# Nanobody substitutions against a BrnT family toxin

The target, a BrnT family toxin from Treponema: MPKGELIIDGRFEWWSEKNEANIINHGYSFKEIEAVFDDPYFYEMYDRKHSDESQTRYFGLGCIADKFLALQVSFTEKERIHLITARDATPKEREKYYERLRKIYHKM

The starting nanobody: QVQLVESGGGLVQPGGSLRLSCAASGFTVSRADMAWFRQAPGKEREGVSWLMSRGRPGTYVDSVKDRFTISRHNANNTVYLQMNMLKPEDTAIYYCAALLPRYYGEPEEDEVYWGQGTQVTVSS

Modelled complex:
Amino acid sequence: MPKGELIIDGRFEWWSEKNEANIINHGYSFKEIEAVFDDPYFYEMYDRKHSDESQTRYFGLGCIADKFLALQVSFTEKERIHLITARDATPKEREKYYERLRKIYHKM
Amino acid sequence: QVQLVESGGGLVQPGGSLRLSCAASGFTVSRADMAWFRQAPGKEREGVSWLMSRGRPGTYVDSVKDRFTISRHNANNTVYLQMNMLKPEDTAIYYCAALLPRYYGEPEEDEVYWGQGTQVTVSS
């Protein structure tokens, strides 16, 4: 299998080799970061660099553990959320996350 | 071009109900952050309800909680505000607002899009 086994976990899926690489490179399993998609303020952005007509790829910024853990995730979505990478958000990405909240909630 | 068109406003008695619609074009409402704001005479525009992307539950300002419900219908690209148990203090122009998704790594877009508004008048 070029990417190992396809793992399905409810509304999520991933290739097993991608999950193993993500643990090595970033210190997160995809299972442990699934909760980031339950962040009511999850900030989804288009990944123009890796998107094409057949597949749209996204980056997301979100928090788990009551905002103590801010993550950047890369994914596609059709019937399930297909996880590609997950890592700590950078300081600039954290700033983008909070700036978006200010725009929609405080632009009054 | 992005466009938001509100409808469903009108005159209603206290205790009545109205359903506001916000028909969107030029973007997909399911991927955007959507909101309703209102502006009463002589007051600043205030947020009423917010529906963030990905189908998370709506949030509300305290004064409308349990009376108003925000929802979206992806098939017709429309956001709704169901307003129940209306009070005279709900009288305002109601505006639909959208913050569109951005491309990752690009400069900040400074664009919240607004509709033209729909009048809601609650009086006996």

The nanobody begins against target strands carrying Glu44, Tyr46 and Glu77, a loop around Pro40, and a helix carrying Arg100 and Ile104. All structures and binding outcomes here come from computation, not measurement. Substitutions are always in the binder, and numbering runs sequentially along each chain rather than by an antibody scheme. Each variant is compared with the working design, the best so far.

## Arg31 to Glu, Arg54 to Glu

Q: Which is predicted to bind more tightly, this variant or the starting design?

A: The starting design, which stays. Arg31 in CDR1 and Arg54 in CDR2 both form salt bridges with target Glu44 and Glu77. The variant has no reliable pose, probably because it sets acids against acids.

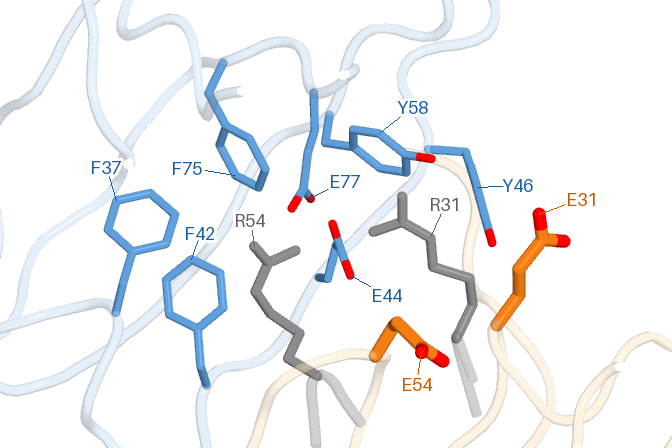
Arg31 to Glu and Arg54 to Glu near target Glu44 and Glu77, with old side chains gray, new ones orange and target residues blue. Throughout, dashed lines are the polar contacts of just the one model drawn; the text goes by what most predictions agree on, which may be fewer bonds.

## Leu99 to Val, Tyr103 to Met

Q: Does this pair improve or worsen predicted binding?

A: It worsens it and is dropped. In CDR3, Leu99 touches target Ile104, and Tyr103 lies against target Tyr46 and Arg48. A shorter side chain and a lost ring may weaken that packing, but the new pose is too uncertain to say.

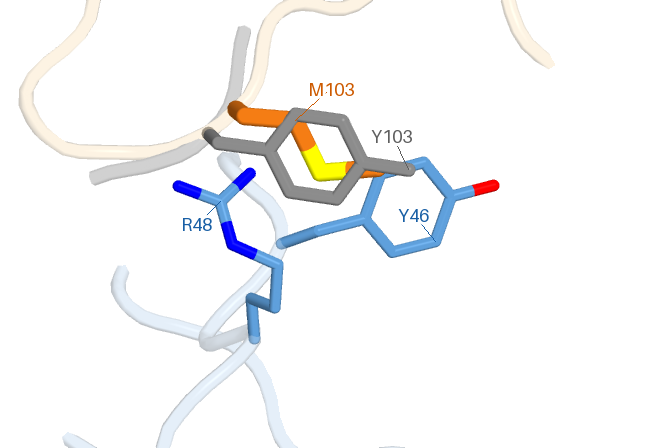
Tyr103 to Met beside target Tyr46 and Arg48.

## Leu99 to Trp, Arg102 to Gly

Q: If I introduce these, does predicted binding go down?

A: No, it goes up, and both are carried forward. Trp99 keeps the contact with target Ile104 and adds a backbone hydrogen bond to target Arg100. Gly102 preserves the backbone pairing with target Tyr46, which needs no side chain. Binder Leu100 and Glu108 also gain hydrogen bonds, suggesting a better seated CDR3, though neither substitution can be credited alone.

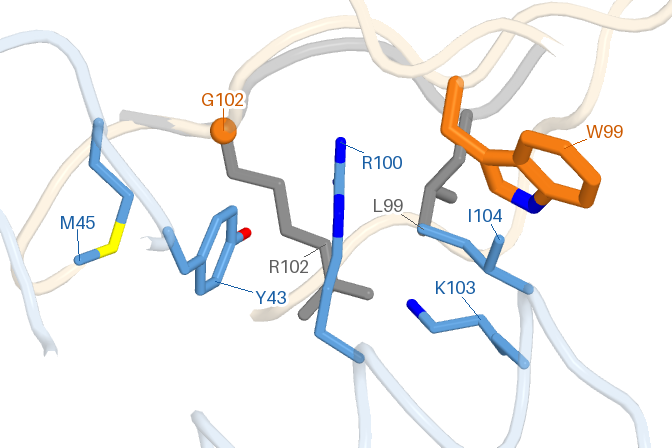
Leu99 to Trp and Arg102 to Gly near target Met45, Arg100 and Ile104.

## Tyr103 to Trp, Tyr104 to Val

Q: What is the likely effect?

A: A predicted loss, so neither is kept. Trp103 makes the same contacts as tyrosine. Tyr104 fills a site lined by target Met45, Phe59 and Glu93, hydrogen bonding to Gln72, Arg87 and Glu93. Valine retains the backbone pairing and Phe59 but loses most of the rest, making it the likelier cause.

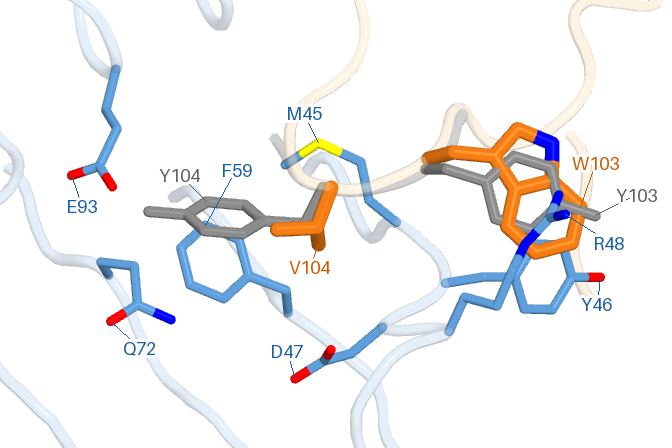
Tyr103 to Trp and Tyr104 to Val among target Tyr46, Arg48, Phe59 and Glu93.

## Glu108 to Ser

Q: Which is modelled to bind more tightly, this variant or the working design?

A: Neither; they look equivalent, and Glu108 stays. This CDR3 residue hydrogen bonds to target Tyr43 and forms salt bridges with target Lys96 and Lys103. Serine only grazes the target, so those interactions seem to add little.

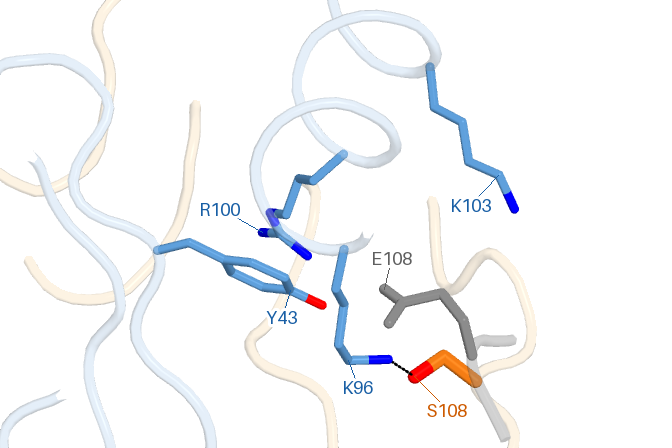
Glu108 to Ser near target Tyr43, Lys96 and Lys103.

## Pro101 to Asp, Tyr103 to Ser

Q: Is this pair expected to help or hurt binding?

A: It hurts greatly and is discarded. Both original rings rest on target Tyr46. No dependable pose emerges, plausibly because small polar side chains cover that aromatic surface poorly and the loop loses proline's rigidity.

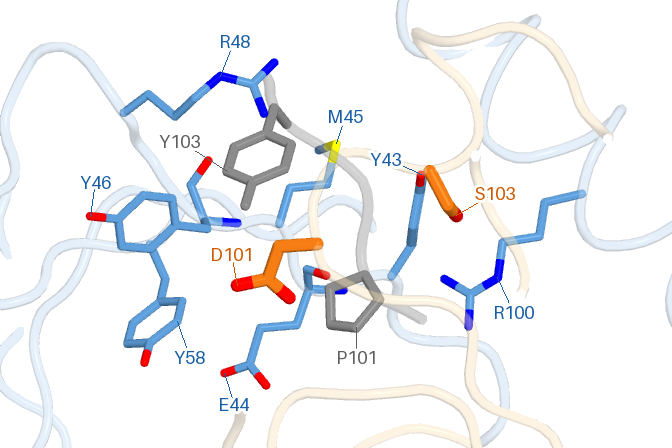
Pro101 to Asp and Tyr103 to Ser around target Tyr46 and Arg48.

## Glu106 to Arg

Q: Does computed binding fall with this substitution?

A: Yes, it drops, so Glu106 remains. This CDR3 acid forms a salt bridge with target Arg48. Arginine leaves the pose unresolved, consistent with repulsion replacing attraction.

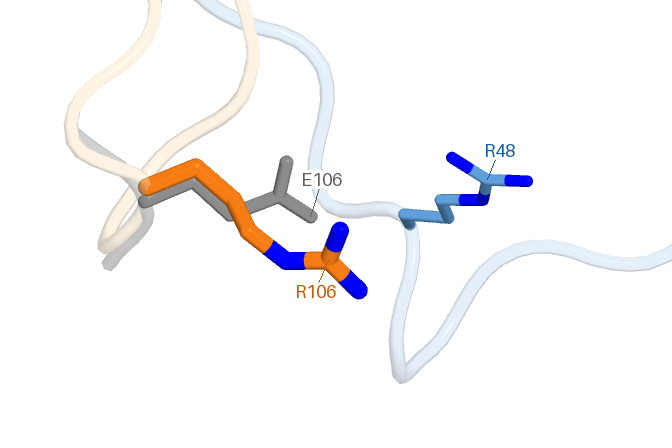
Glu106 to Arg beside target Arg48.

## Arg31 to Asn, Gly102 to Arg

Q: What are these likely to do?

A: They lower predicted binding and are set aside. Neutral asparagine cannot reproduce the salt bridges from Arg31 to target Glu44 and Glu77. Arg102 also undoes part of an earlier gain, so either could contribute, and there is no trustworthy pose to consult.

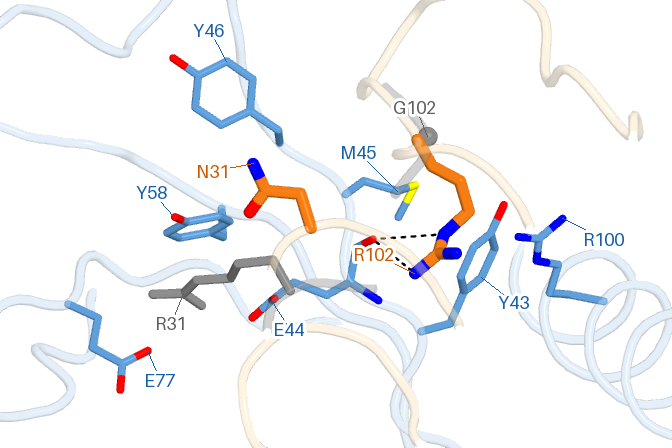
Arg31 to Asn and Gly102 to Arg near target Glu44, Tyr46 and Glu77.

## Gly55 to Lys, Tyr104 to Trp

Q: Does the prediction favor this variant or the working design?

A: Neither, so the working design stands. Gly55 in CDR2 only brushes target Pro40, and lysine finds no lasting partner. Trp104 gives up tyrosine's side-chain hydrogen bonds but keeps its packing and reaches target Leu61, suggesting that another large aromatic can fill this site.

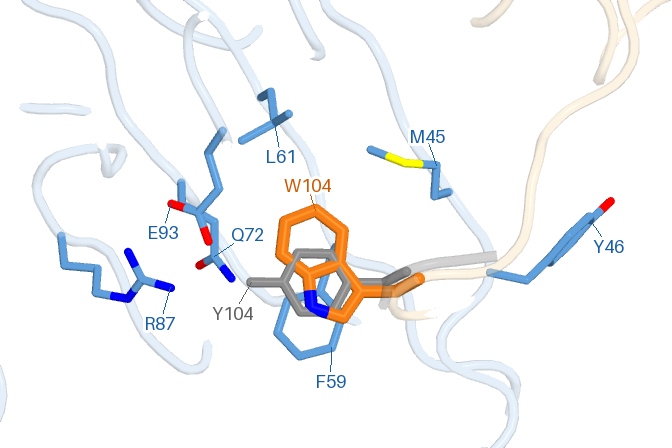
Tyr104 to Trp among target Met45, Phe59, Leu61 and Glu93.

## Asp33 to Ala, Gly55 to Tyr

Q: Do these strengthen or weaken predicted binding?

A: They strengthen it greatly, and both join the working design. Tyr55 settles against target Phe37, Phe42 and Ile81 and hydrogen bonds to Glu77. Its ring suits that hydrophobic patch, while its hydroxyl suits the neighboring acid. Ala33 in CDR1 gives up a salt bridge with target Arg100, and binder Arg54 loses target Phe42 and Glu44. The new packing probably outweighs these losses, although this pair cannot apportion the gain.

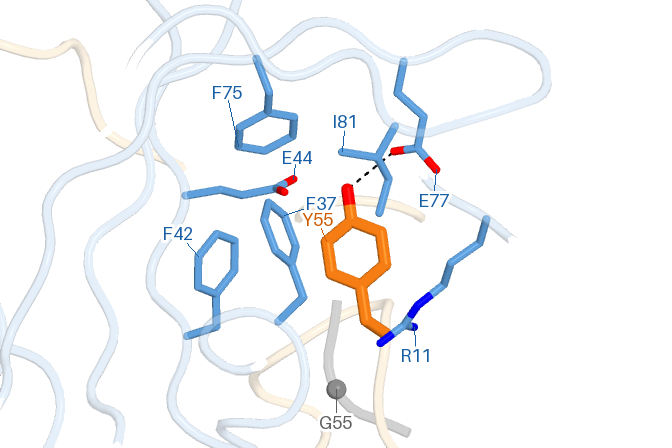
Gly55 to Tyr near target Phe37, Phe42, Glu77 and Ile81, with the old binder laid onto the new pose.

## Trp50 to Tyr, Gly102 to Phe

Q: If I make these changes, is binding expected to fall?

A: Yes, and neither is adopted. Tyr50 in CDR2 still lies against target Ile104 and Tyr105 but lacks tryptophan's hydrogen bond to the Ile104 backbone. Phe102 adds nothing to the existing backbone pairing. The missing bond or the extra bulk could be responsible.

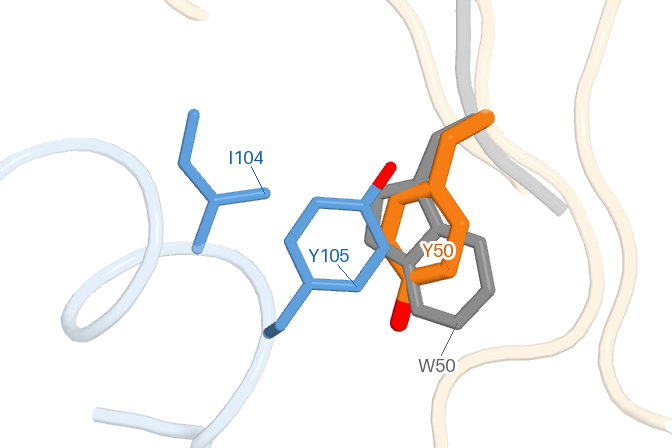
Trp50 to Tyr beside target Ile104 and Tyr105.

## Arg56 to Tyr

Q: What effect should we expect?

A: A predicted gain, and Tyr56 is carried forward. Arg56 in CDR2 touches target Asp38 and Pro40 and hydrogen bonds to the Asp38 backbone. Tyrosine keeps only Pro40. Aromatic rings often stack well on proline, but the contacts alone do not explain the improvement.

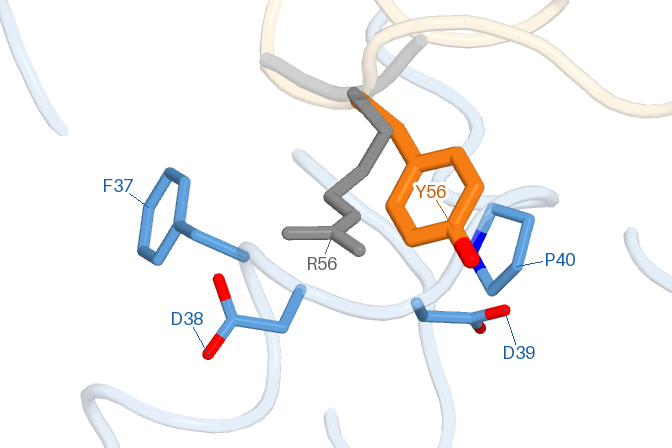
Arg56 to Tyr beside target Asp38 and Pro40.

## Tyr55 to Gly

Q: Which should bind more tightly by prediction, this variant or the working design?

A: The working design, by a wide margin, so Tyr55 stays. Glycine abandons target Phe37, Phe42, Glu77 and Ile81. Binder Arg54 regains its earlier contacts without making up the difference. This lone reversal shows how much the modelled interface relies on Tyr55.

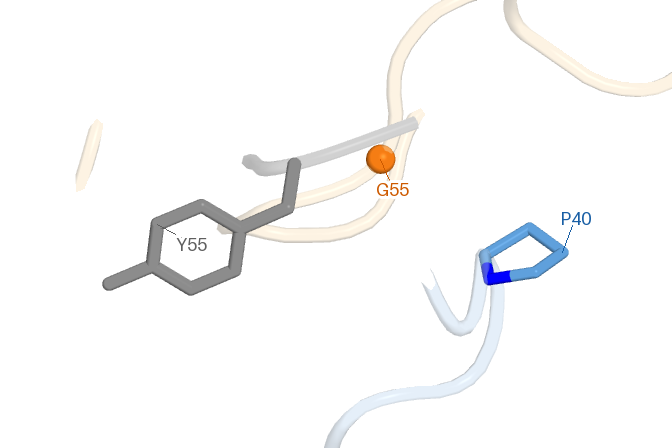
Tyr55 to Gly near target Pro40, with the old binder laid onto the new pose.

## Tyr56 to Val, Tyr103 to Leu

Q: Does this pair improve or worsen modelled binding?

A: It worsens it sharply and is dropped. Val56 still touches target Pro40 and adds Asp38, while Leu103 keeps target Tyr46 but loses Arg48. Binder Pro101 and Arg31 also shed contacts. Flat rings may fit these surfaces better than branched side chains do.

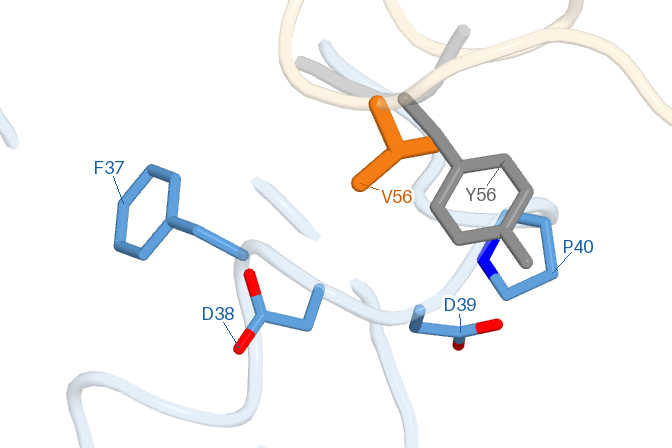
Tyr56 to Val beside target Asp38 and Pro40.

## Tyr103 to Gln, Tyr104 to Gln

Q: With these in place, does predicted binding go down?

A: Yes, so both tyrosines remain. Gln103 leaves target Tyr46 and Arg48, making a backbone hydrogen bond to Lys96 instead. Gln104 retains only target Phe59 and loses the backbone pairing with Tyr46. Flexible amides seem unable to hold this loop as the rings do.

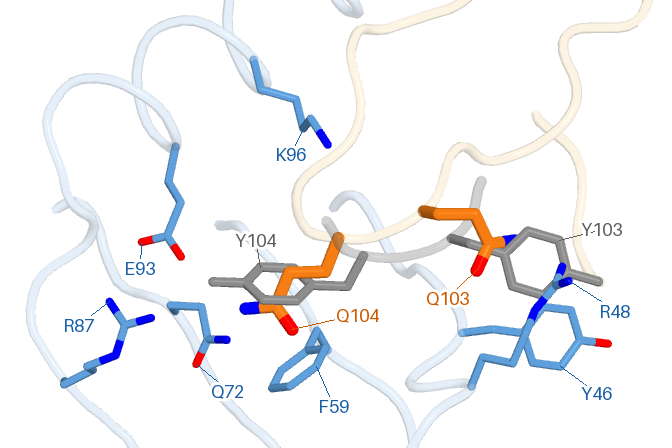
Tyr103 to Gln and Tyr104 to Gln among target Tyr46, Arg48, Phe59 and Lys96.

## Met52 to Phe, Tyr56 to Arg

Q: What is the likely result?

A: A large predicted loss; neither is kept. Phe52 in CDR2 meets the same target residues as methionine: Tyr41, Leu101, Ile104 and Tyr105. Arg56 even gains a salt bridge with target Asp38, so the contacts do not explain the drop. Arginine has already fared worse than tyrosine here, and rigid phenylalanine may add strain.

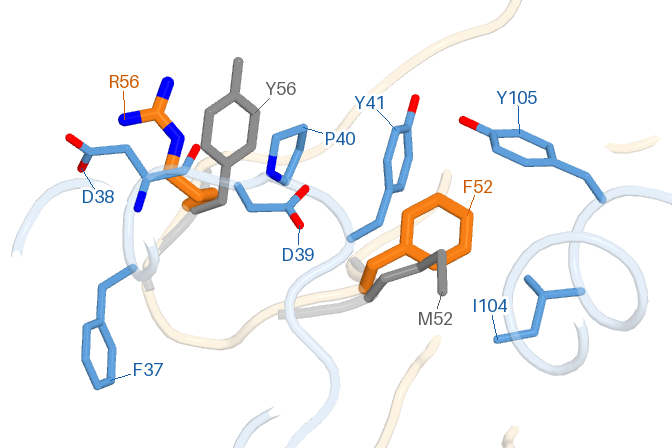
Met52 to Phe and Tyr56 to Arg near target Asp38, Pro40, Tyr41 and Tyr105.

## Tyr104 to Pro, Glu108 to Thr

Q: Which is computed to bind more tightly, this variant or the working design?

A: The working design, by far, and it stays. Pro104 touches target Met45 and Phe59 but loses Glu93 and, lacking an amide hydrogen, the backbone pairing with Tyr46. Thr108 makes no stable contact. Since serine at 108 was tolerated, proline is the likelier cause.

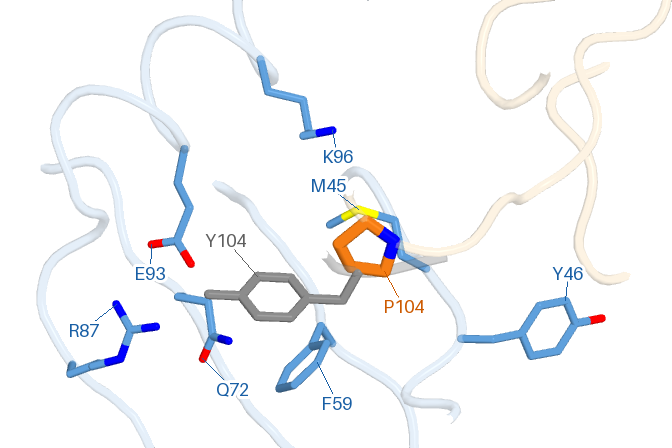
Tyr104 to Pro among target Met45, Tyr46, Phe59 and Glu93.

## The final design

The best design carries Asp33 to Ala, Gly55 to Tyr, Arg56 to Tyr, Leu99 to Trp and Arg102 to Gly. It has a confidently modelled interface and is predicted to bind far better than the start.

Its sequence: QVQLVESGGGLVQPGGSLRLSCAASGFTVSRAAMAWFRQAPGKEREGVSWLMSRYYPGTYVDSVKDRFTISRHNANNTVYLQMNMLKPEDTAIYYCAAWLPGYYGEPEEDEVYWGQGTQVTVSS

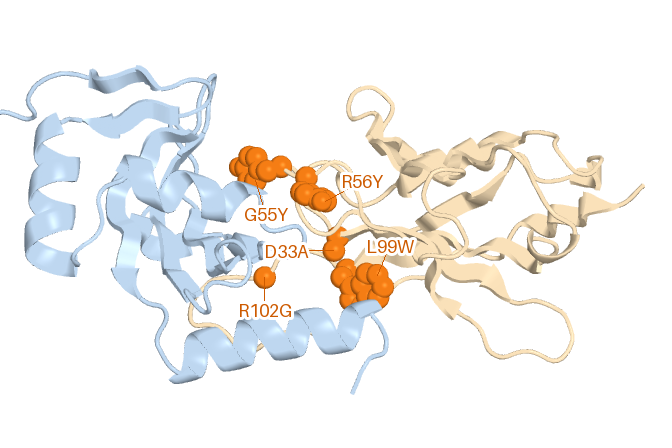
The final complex, with the target pale blue, the binder pale orange and side chains that differ from the start as orange spheres.

## What this target wants

The predictions favor aromatic packing supported by matched charges. In CDR2, they favor Tyr55 on the target's Phe37, Phe42 and Ile81 patch, Tyr56 on target Pro40, and Trp50 and Met52 against the target helix. In CDR3, they favor Pro101 and Tyr103 over target Tyr46, and a large aromatic at 104 whose backbone can pair with that residue. Trp99 and Gly102 are favored as a pair.

Binder Arg31 and Arg54 suit the acidic patch around target Glu77, and binder Glu106 suits target Arg48, whereas binder Glu108 looks dispensable. The predictions argue against reversing those matched charges, stripping the ring from 55, 56 or 103, and placing valine, glutamine or proline at 104, though many of these changes were tested only in pairs.